# Nanobody design against a DUF2251 protein

The target is a DUF2251 domain-containing protein from an unclassified Hyphomicrobium, and the sequence used may represent a single domain.

Target sequence: MEKDIFESSVRSLGDLAGVFECDGDDGYFFLFDLKKASGTQGSGVIYVNSASADFGASDVSIKWSKSEDVVGLYIRGILWAAFDQQGRKFGGDYGTQIAPKIPNRVVDQFN

The binder is a nanobody (VHH) of 121 residues. Numbering is sequential along each chain and follows no antibody scheme.

Starting binder sequence: EVQLVESGGGLVQPGGSLRLSCAASGRTLGGSRMGWFRQAPGKGRELVASIFLYIDFTYYPDSVEGRFTISRDNAKRMVYLQMNSLRAEDTAVYYCAAWGVGPGGELYLYWGQGTQVTVSS

Backbone model:
Amino acid sequence: MEKDIFESSVRSLGDLAGVFECDGDDGYFFLFDLKKASGTQGSGVIYVNSASADFGASDVSIKWSKSEDVVGLYIRGILWAAFDQQGRKFGGDYGTQIAPKIPNRVVDQFN
Amino acid sequence: EVQLVESGGGLVQPGGSLRLSCAASGRTLGGSRMGWFRQAPGKGRELVASIFLYIDFTYYPDSVEGRFTISRDNAKRMVYLQMNSLRAEDTAVYYCAAWGVGPGGELYLYWGQGTQVTVSS
Repeated sequence: MEKDIFESSVRSLGDLAGVFECDGDDGYFFLFDLKKASGTQGSGVIYVNSASADFGASDVSIKWSKSEDVVGLYIRGILWAAFDQQGRKFGGDYGTQIAPKIPNRVVDQFN
Repeated sequence: EVQLVESGGGLVQPGGSLRLSCAASGRTLGGSRMGWFRQAPGKGRELVASIFLYIDFTYYPDSVEGRFTISRDNAKRMVYLQMNSLRAEDTAVYYCAAWGVGPGGELYLYWGQGTQVTVSS
């Protein structure tokens, strides 16, 4: 369906992935540890949006910072969710927030 | 909200093979990563294979590498574990698992009921 979105980006070491899943009900941004994922340790999830999102797959991208210490979800060119290397969560709540709540120090890692 | 049901366990001789199946039902979000864990008597659960829907990556620990193969059939919402060259130390309850979102919005492991695999003469 036009609301079903799956995007992913694996960092160059091949150990961590950012994953965005969105269906007609909810959208979530995940951090997964690919090589040591016993249970949920070292992984995380950020709620991004509810149903009736106004974006599609072409509006979404997942990027790693140049150092690959931070992974972010971009919607229409704006960073809306991110995880740092410690698994700390930033942003989310697209559609209920006027602007993402992400500190400039995190945003600046992508410049 | 994801329900997982395992099947295919049983008694097998050393060197034999078994194929475990896991049927997934319920909500589709959180189904992008699935796996098999096992728990031997007196031990914790350990991951023995994982697979992603859209990432070309599978994982196996050294103890099963080359003997176990995870696969999935997305149309049937099934995940399989092919276990070859079985050894006595593979005796355990095998659990299908899915990474998803729990009641509190946290990353959460959904578990099946488990299926017993016993490798014995």

The site on the target spans strands bearing Phe6, Ser8, Glu21, Tyr28, Phe30 and Phe32, an acidic loop with Asp23 and Asp26, and a loop running from Leu34 to Ser43. All structures and outcomes here are computed from models of the interface, and none is measured. Each variant is compared with the parent sequence, meaning the best design up to that point.

## 1. L109S

What happens when the binder's Leu109, in CDR3, becomes serine?

L109S is predicted to be highly damaging. The leucine rests against the target's Gly39, whereas the serine variant cannot be placed reliably on the target. A small polar side chain may leave this loop poorly covered, though no new contacts are available to check that idea.

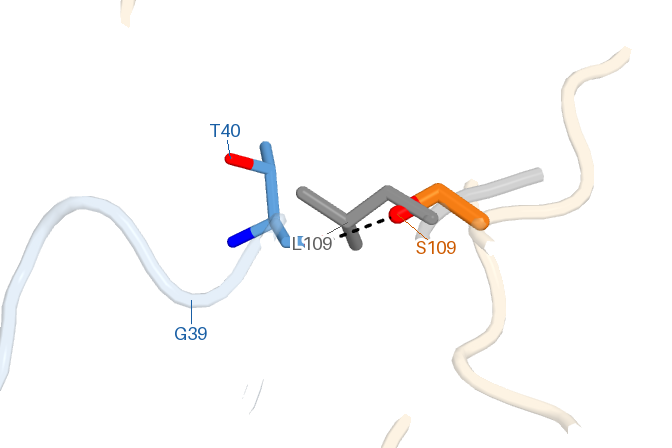
L109S near target Gly39 and Thr40, with the old side chain gray, the new one orange and target residues blue, as in all close-ups. In every panel, a dashed line is a polar contact in that particular model; the description keeps to bonds found in a majority of the models.

## 2. R33Y

How does tyrosine fare in place of Arg33 in CDR1?

R33Y brings a large predicted loss. The arginine lies against the target's Phe32, and with tyrosine the binding arrangement becomes uncertain. A rigid, neutral ring may be a poor substitute for a long, flexible, charged side chain.

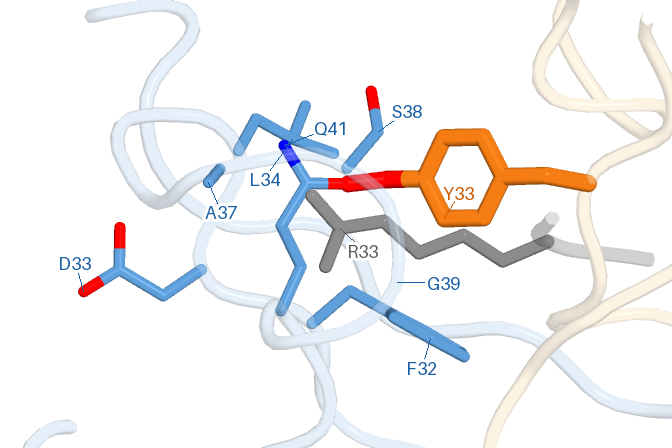
R33Y beside target Phe32, Asp33 and Leu34.

## 3. S32H

What does a histidine do at CDR1 position 32?

S32H is predicted to be tolerated, with no clear gain. The serine touches the target's Phe6 and Glu21 and hydrogen-bonds to the latter. Histidine keeps only the hydrogen bond, while the binder's Leu107 gains contact with target Phe32. These shifts may balance out, and the parent sequence stays.

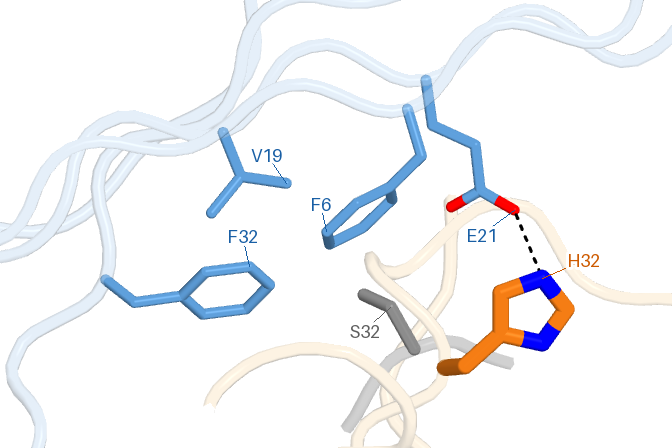
S32H with target Phe6, Val19, Glu21 and Phe32.

## 4. L29F

What follows from exchanging Leu29 in CDR1 for phenylalanine?

L29F is predicted to boost binding. Both side chains lie against the target's Glu21, Asp23, Asp26 and Tyr28, but the broader ring may cover this patch more fully and suit the aromatic tyrosine. The binder's Trp99 and Leu107 also gain contact with target Gly39 and Phe32, respectively.

The gain comes even though the binder's Arg27 loses its salt bridge to target Asp26, and Ser32 loses its contact with target Phe6 and its bond to Glu21. L29F is carried forward in the parent sequence.

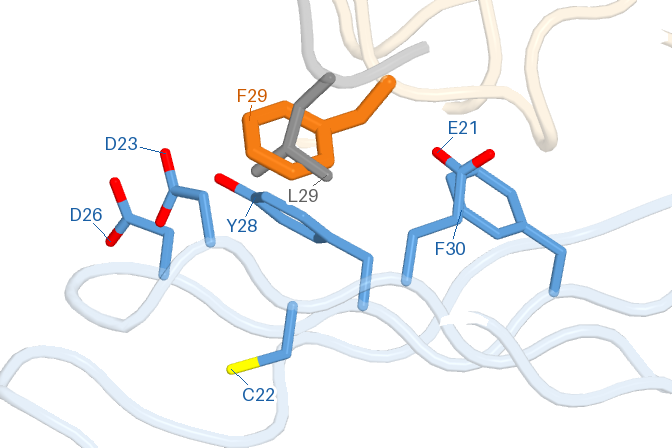
L29F among target Glu21, Asp23, Asp26 and Tyr28.

## 5. Y108E

How does glutamate compare with Tyr108 in CDR3?

Y108E is expected to reduce affinity. The tyrosine only grazes the target's Thr40, and glutamate makes no lasting contact, so direct interactions explain little. The neighboring binder residue Leu109 loses its contact with Thr40, suggesting that the tyrosine helps hold CDR3 in shape.

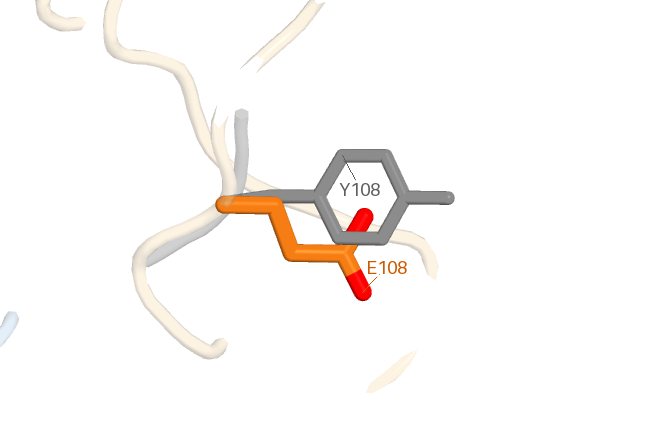
Y108E, with no target residue near enough to be drawn.

## 6. F57L

What is the effect of leucine at Phe57 in CDR2?

The F57L variant is predicted to bind more weakly. Either side chain meets the target's Leu34, but leucine offers less surface. The binder's Trp99 also loses its hydrogen bond to the backbone of target Gly39, and its Phe29 leaves target Glu21. New hydrogen bonds from binder Ser32 and Arg33 apparently do not compensate.

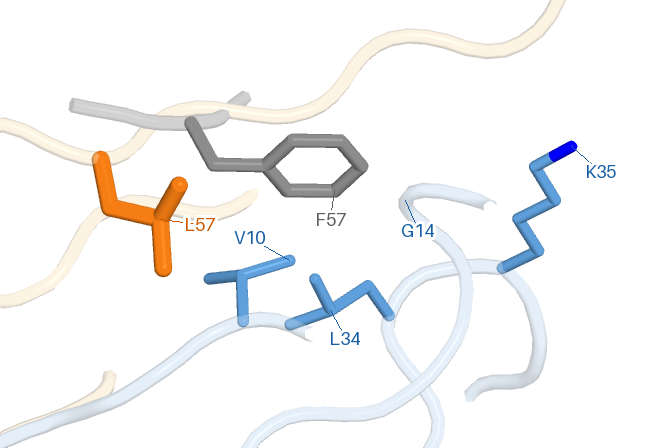
F57L near target Val10, Leu34 and Lys35.

## 7. I55Y

What comes of placing tyrosine at Ile55 in CDR2?

I55Y is predicted to diminish binding. Isoleucine touches the target's Phe6 and Ser8, while tyrosine retains only Ser8. Across the interface, the binder's Trp99 loses its hold on target Gly39. A compact hydrophobic side chain seems to fit this strand better than a long ring with a polar tip.

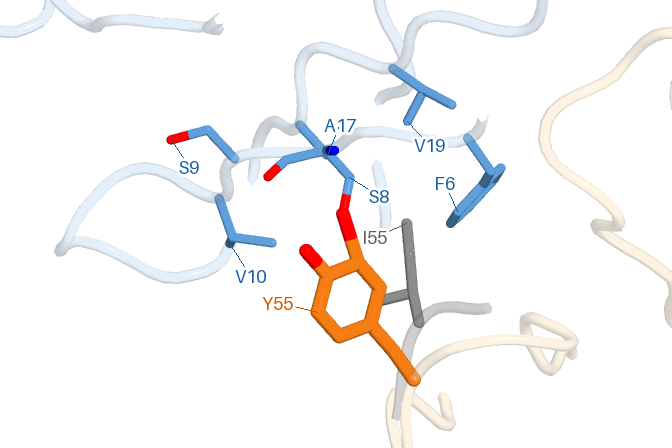
I55Y beside target Phe6, Ser8 and Val10.

## 8. R27Y

How does the design respond to tyrosine at Arg27 in CDR1?

R27Y leaves predicted binding about the same. In the parent sequence the arginine now forms a salt bridge with the target's Asp23, whereas tyrosine merely brushes Met1 and Glu21. The bridge seems to add little, perhaps because water competes for it, and binder Ser32 regains its bond to target Glu21. The change is not kept.

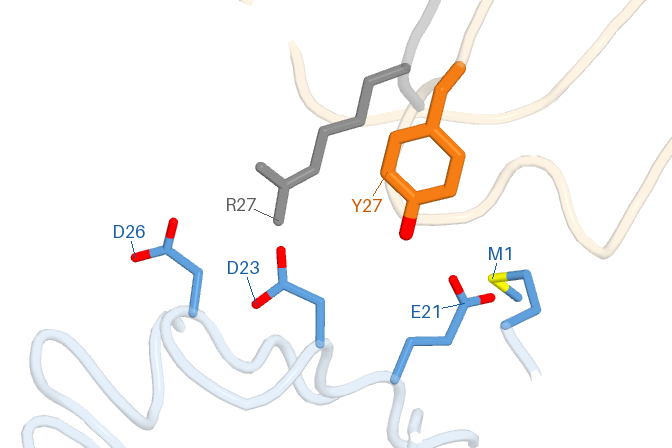
R27Y with target Met1, Glu21, Asp23 and Asp26.

## 9. R33I

What does isoleucine do in place of the binder's Arg33?

R33I is expected to reduce affinity sharply. Isoleucine still touches the target's Phe32, but the binder's Phe52 no longer does, and Trp99 loses its hydrogen bond to target Gly39. Together with R33Y, this suggests that arginine's reach or charge helps organize the surrounding interface.

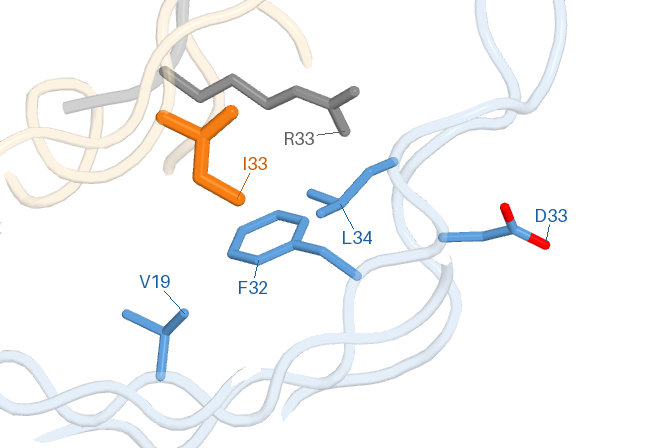
R33I near target Val19, Phe32, Asp33 and Leu34.

## 10. W99L

What happens if Trp99 in CDR3 becomes leucine?

A large predicted loss follows W99L. Tryptophan contacts the target's Phe32 and Gly39 and hydrogen-bonds to the Gly39 backbone. Leucine touches both, and Thr40 too, but has no ring NH to donate. The binder's Arg33 and Leu107 also lose contact with target Phe32, so the large ring probably supports its neighbors as well.

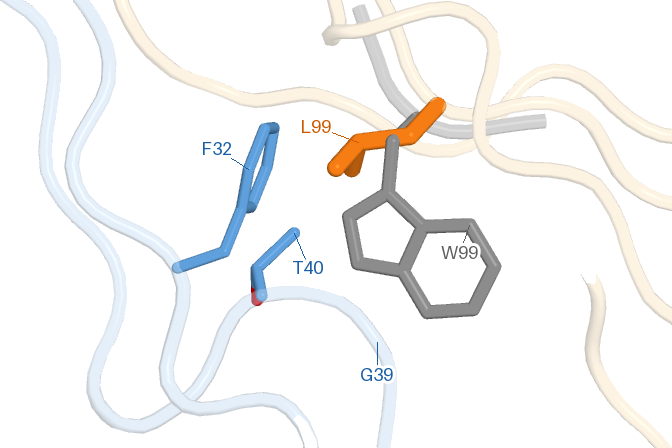
W99L with target Phe32, Gly39 and Thr40.

## 11. L109S

How does serine at position 109 fare now that the binder carries L29F?

L109S is again predicted to be severely damaging. Here the leucine covers the target's Gly39 and Thr40, and serine once more yields no dependable model of the complex. The improvement in CDR1 does not appear to relax the demands on CDR3.

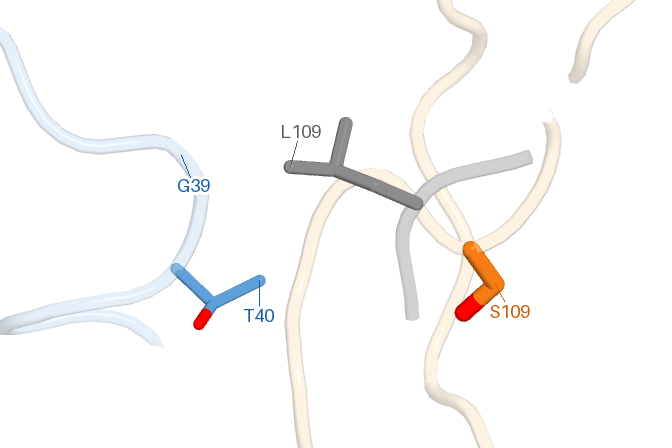
L109S near target Gly39 and Thr40, with the variant laid onto the parent sequence's pose.

## 12. L109F

What about phenylalanine at the same position?

L109F is predicted to diminish binding greatly. Leucine's contacts with the target's Gly39 and Thr40 give way to an unresolved binding arrangement. Since both a small polar residue and a larger hydrophobic one fare badly, leucine's size and shape probably matter along with its hydrophobicity.

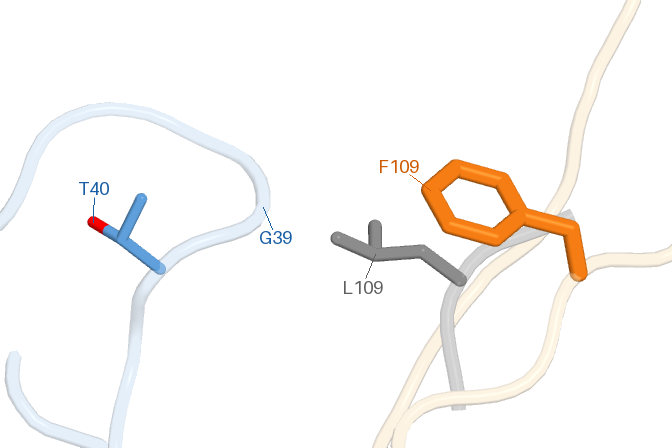
L109F beside target Gly39 and Thr40.

## 13. G30D

What results from putting aspartate at Gly30 in CDR1?

The G30D variant is predicted to bind far more weakly. Glycine's backbone hydrogen-bonds to the target's Glu21, while aspartate only skims Glu21 and Phe6. The binder's Phe29 also loses target Glu21, Asp23 and Tyr28. Charge repulsion, crowding or reduced backbone freedom could each dislodge the loop, and this variant cannot separate them.

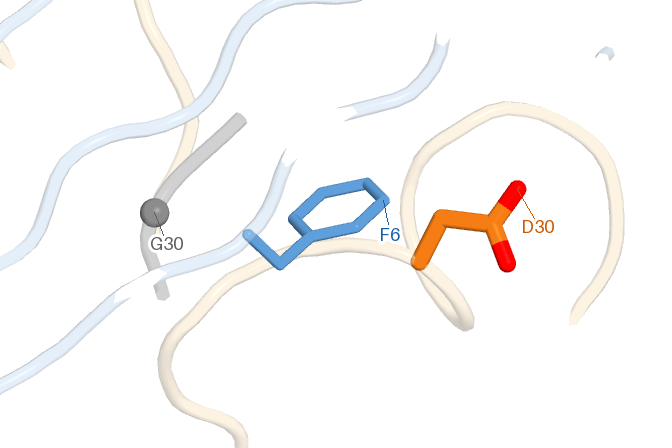
G30D near target Phe6, with the old binder laid onto the new pose.

## 14. R27L

How does leucine serve in place of the binder's Arg27?

R27L is predicted to be tolerated. The salt bridge to the target's Asp23 disappears and leucine finds no stable partner, while binder Ser32 again bonds to target Glu21. As with R27Y, the charge seems dispensable, but removing it brings no advantage and the parent sequence stays.

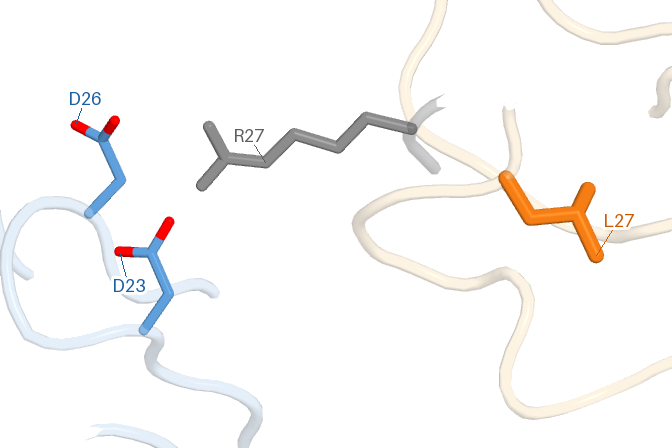
R27L near target Asp23 and Asp26.

## 15. I55E

What does glutamate do at the binder's Ile55?

I55E gives a predicted loss. Glutamate keeps contact with the target's Ser8 and adds a hydrogen bond to it, but gives up Phe6. The binder shifts, and its Phe29 leaves target Glu21, Asp23 and Tyr28. Both replacements for Ile55 lose Phe6, suggesting that this hydrophobic contact is worth more than an added polar bond.

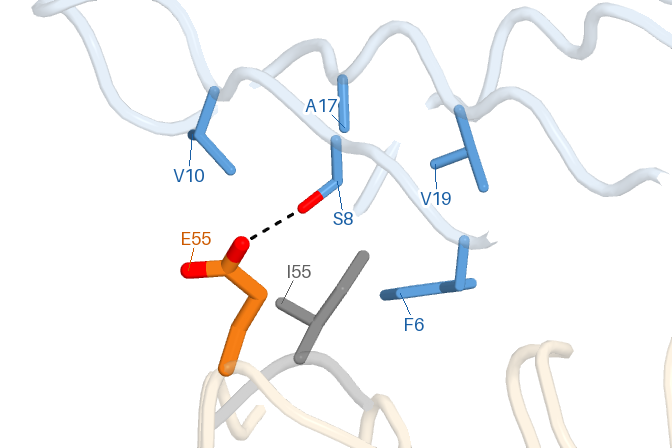
I55E with target Phe6, Ser8, Val10 and Val19.

## 16. F52M

What follows when Phe52 in CDR2 becomes methionine?

F52M is expected to reduce affinity. Phenylalanine sits against the target's Phe32 and Leu34, whereas methionine only lightly touches these and Val19. The binder's Arg33 gains backbone hydrogen bonds to target Asp33 and Leu34, but its Leu109 loses target Gly39 and Thr40. A flat ring likely fills this hydrophobic patch better than a flexible chain.

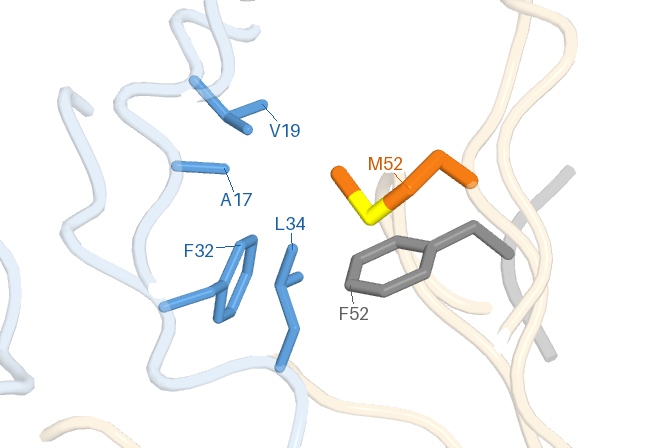
F52M among target Ala17, Val19, Phe32 and Leu34.

## 17. R33L

How does leucine compare with the binder's Arg33?

R33L is predicted to be very damaging. Leucine keeps contact with the target's Phe32 and adds Gln41, yet binder Trp99 loses its bond to target Gly39, and binder Leu107 leaves target Phe32 and Thr40. Arginine seems to supply something that tyrosine, isoleucine and leucine all lack, although its direct contact does not reveal what.

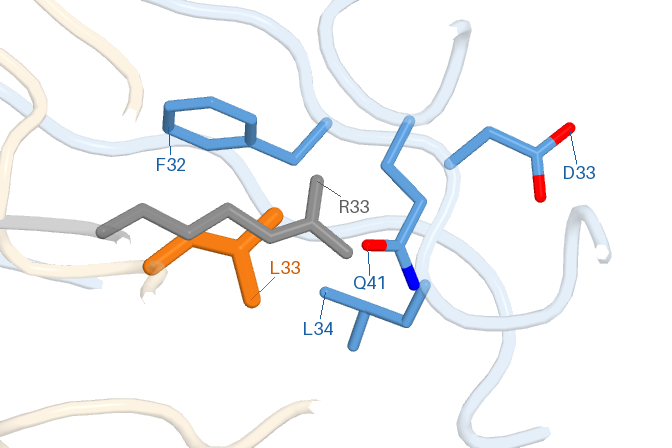
R33L beside target Phe32, Asp33, Leu34 and Gln41.

## 18. S32G

What happens when Ser32 in CDR1 becomes glycine?

S32G is predicted to be advantageous. The serine only grazes the target's Glu21, and glycine lies just as lightly against Glu21 and Phe6. Elsewhere, binder Arg27 trades its salt bridge with target Asp23 for bridges to Asp4 and Glu21, and framework Phe37 gains contact with target Ser38. Because histidine was tolerated earlier, flexibility that lets CDR1 settle is a likelier explanation than simple relief of crowding. S32G is carried forward.

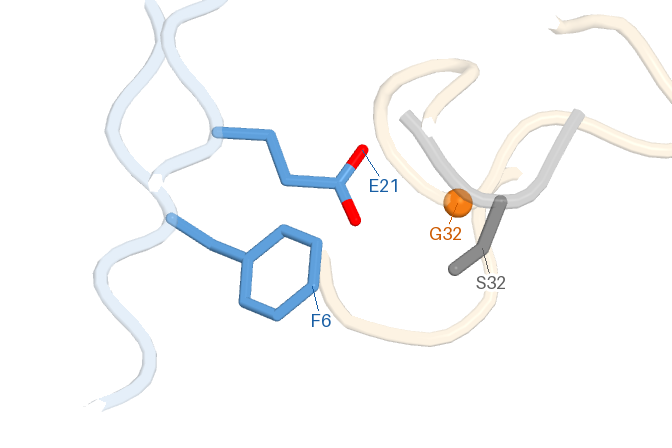
S32G near target Phe6 and Glu21.

## What the predictions favor

The best design is L29F+S32G. It is predicted to bind much more tightly than the starting binder, and its interface is modelled with confidence.

Final binder sequence: EVQLVESGGGLVQPGGSLRLSCAASGRTFGGGRMGWFRQAPGKGRELVASIFLYIDFTYYPDSVEGRFTISRDNAKRMVYLQMNSLRAEDTAVYYCAAWGVGPGGELYLYWGQGTQVTVSS

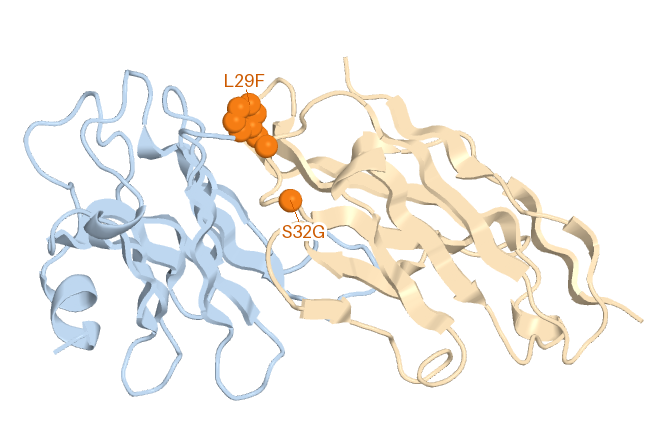
The final complex, with the target pale blue, the binder pale orange and the side chains that differ from the start as orange spheres.

Around the target's Glu21 and Tyr28, the predictions favor an aromatic ring at binder position 29 and glycines at 30 and 32. This lets the backbones of binder Gly30 and Gly31 hydrogen-bond to target Glu21. Position 27 is permissive despite its salt bridges.

The target's Phe32 and Leu34 favor arginine at binder position 33, which in the final model also bonds to the Leu34 backbone, and phenylalanines at 52 and 57. The strand bearing target Phe6 and Ser8 favors a compact hydrophobic residue such as Ile55. The target's Gly39 and Thr40 favor the binder's Trp99, with its hydrogen bond donor, and Leu109, with Tyr108 beside it. Binder Val101 and Leu107 cover target Phe30, but neither was varied.

The predictions argue most strongly against replacing the binder's Arg33, Trp99 or Leu109, or putting aspartate at 30. They also disfavor acidic residues at 55 and 108, tyrosine at 55, and giving up the rings at 52 and 57.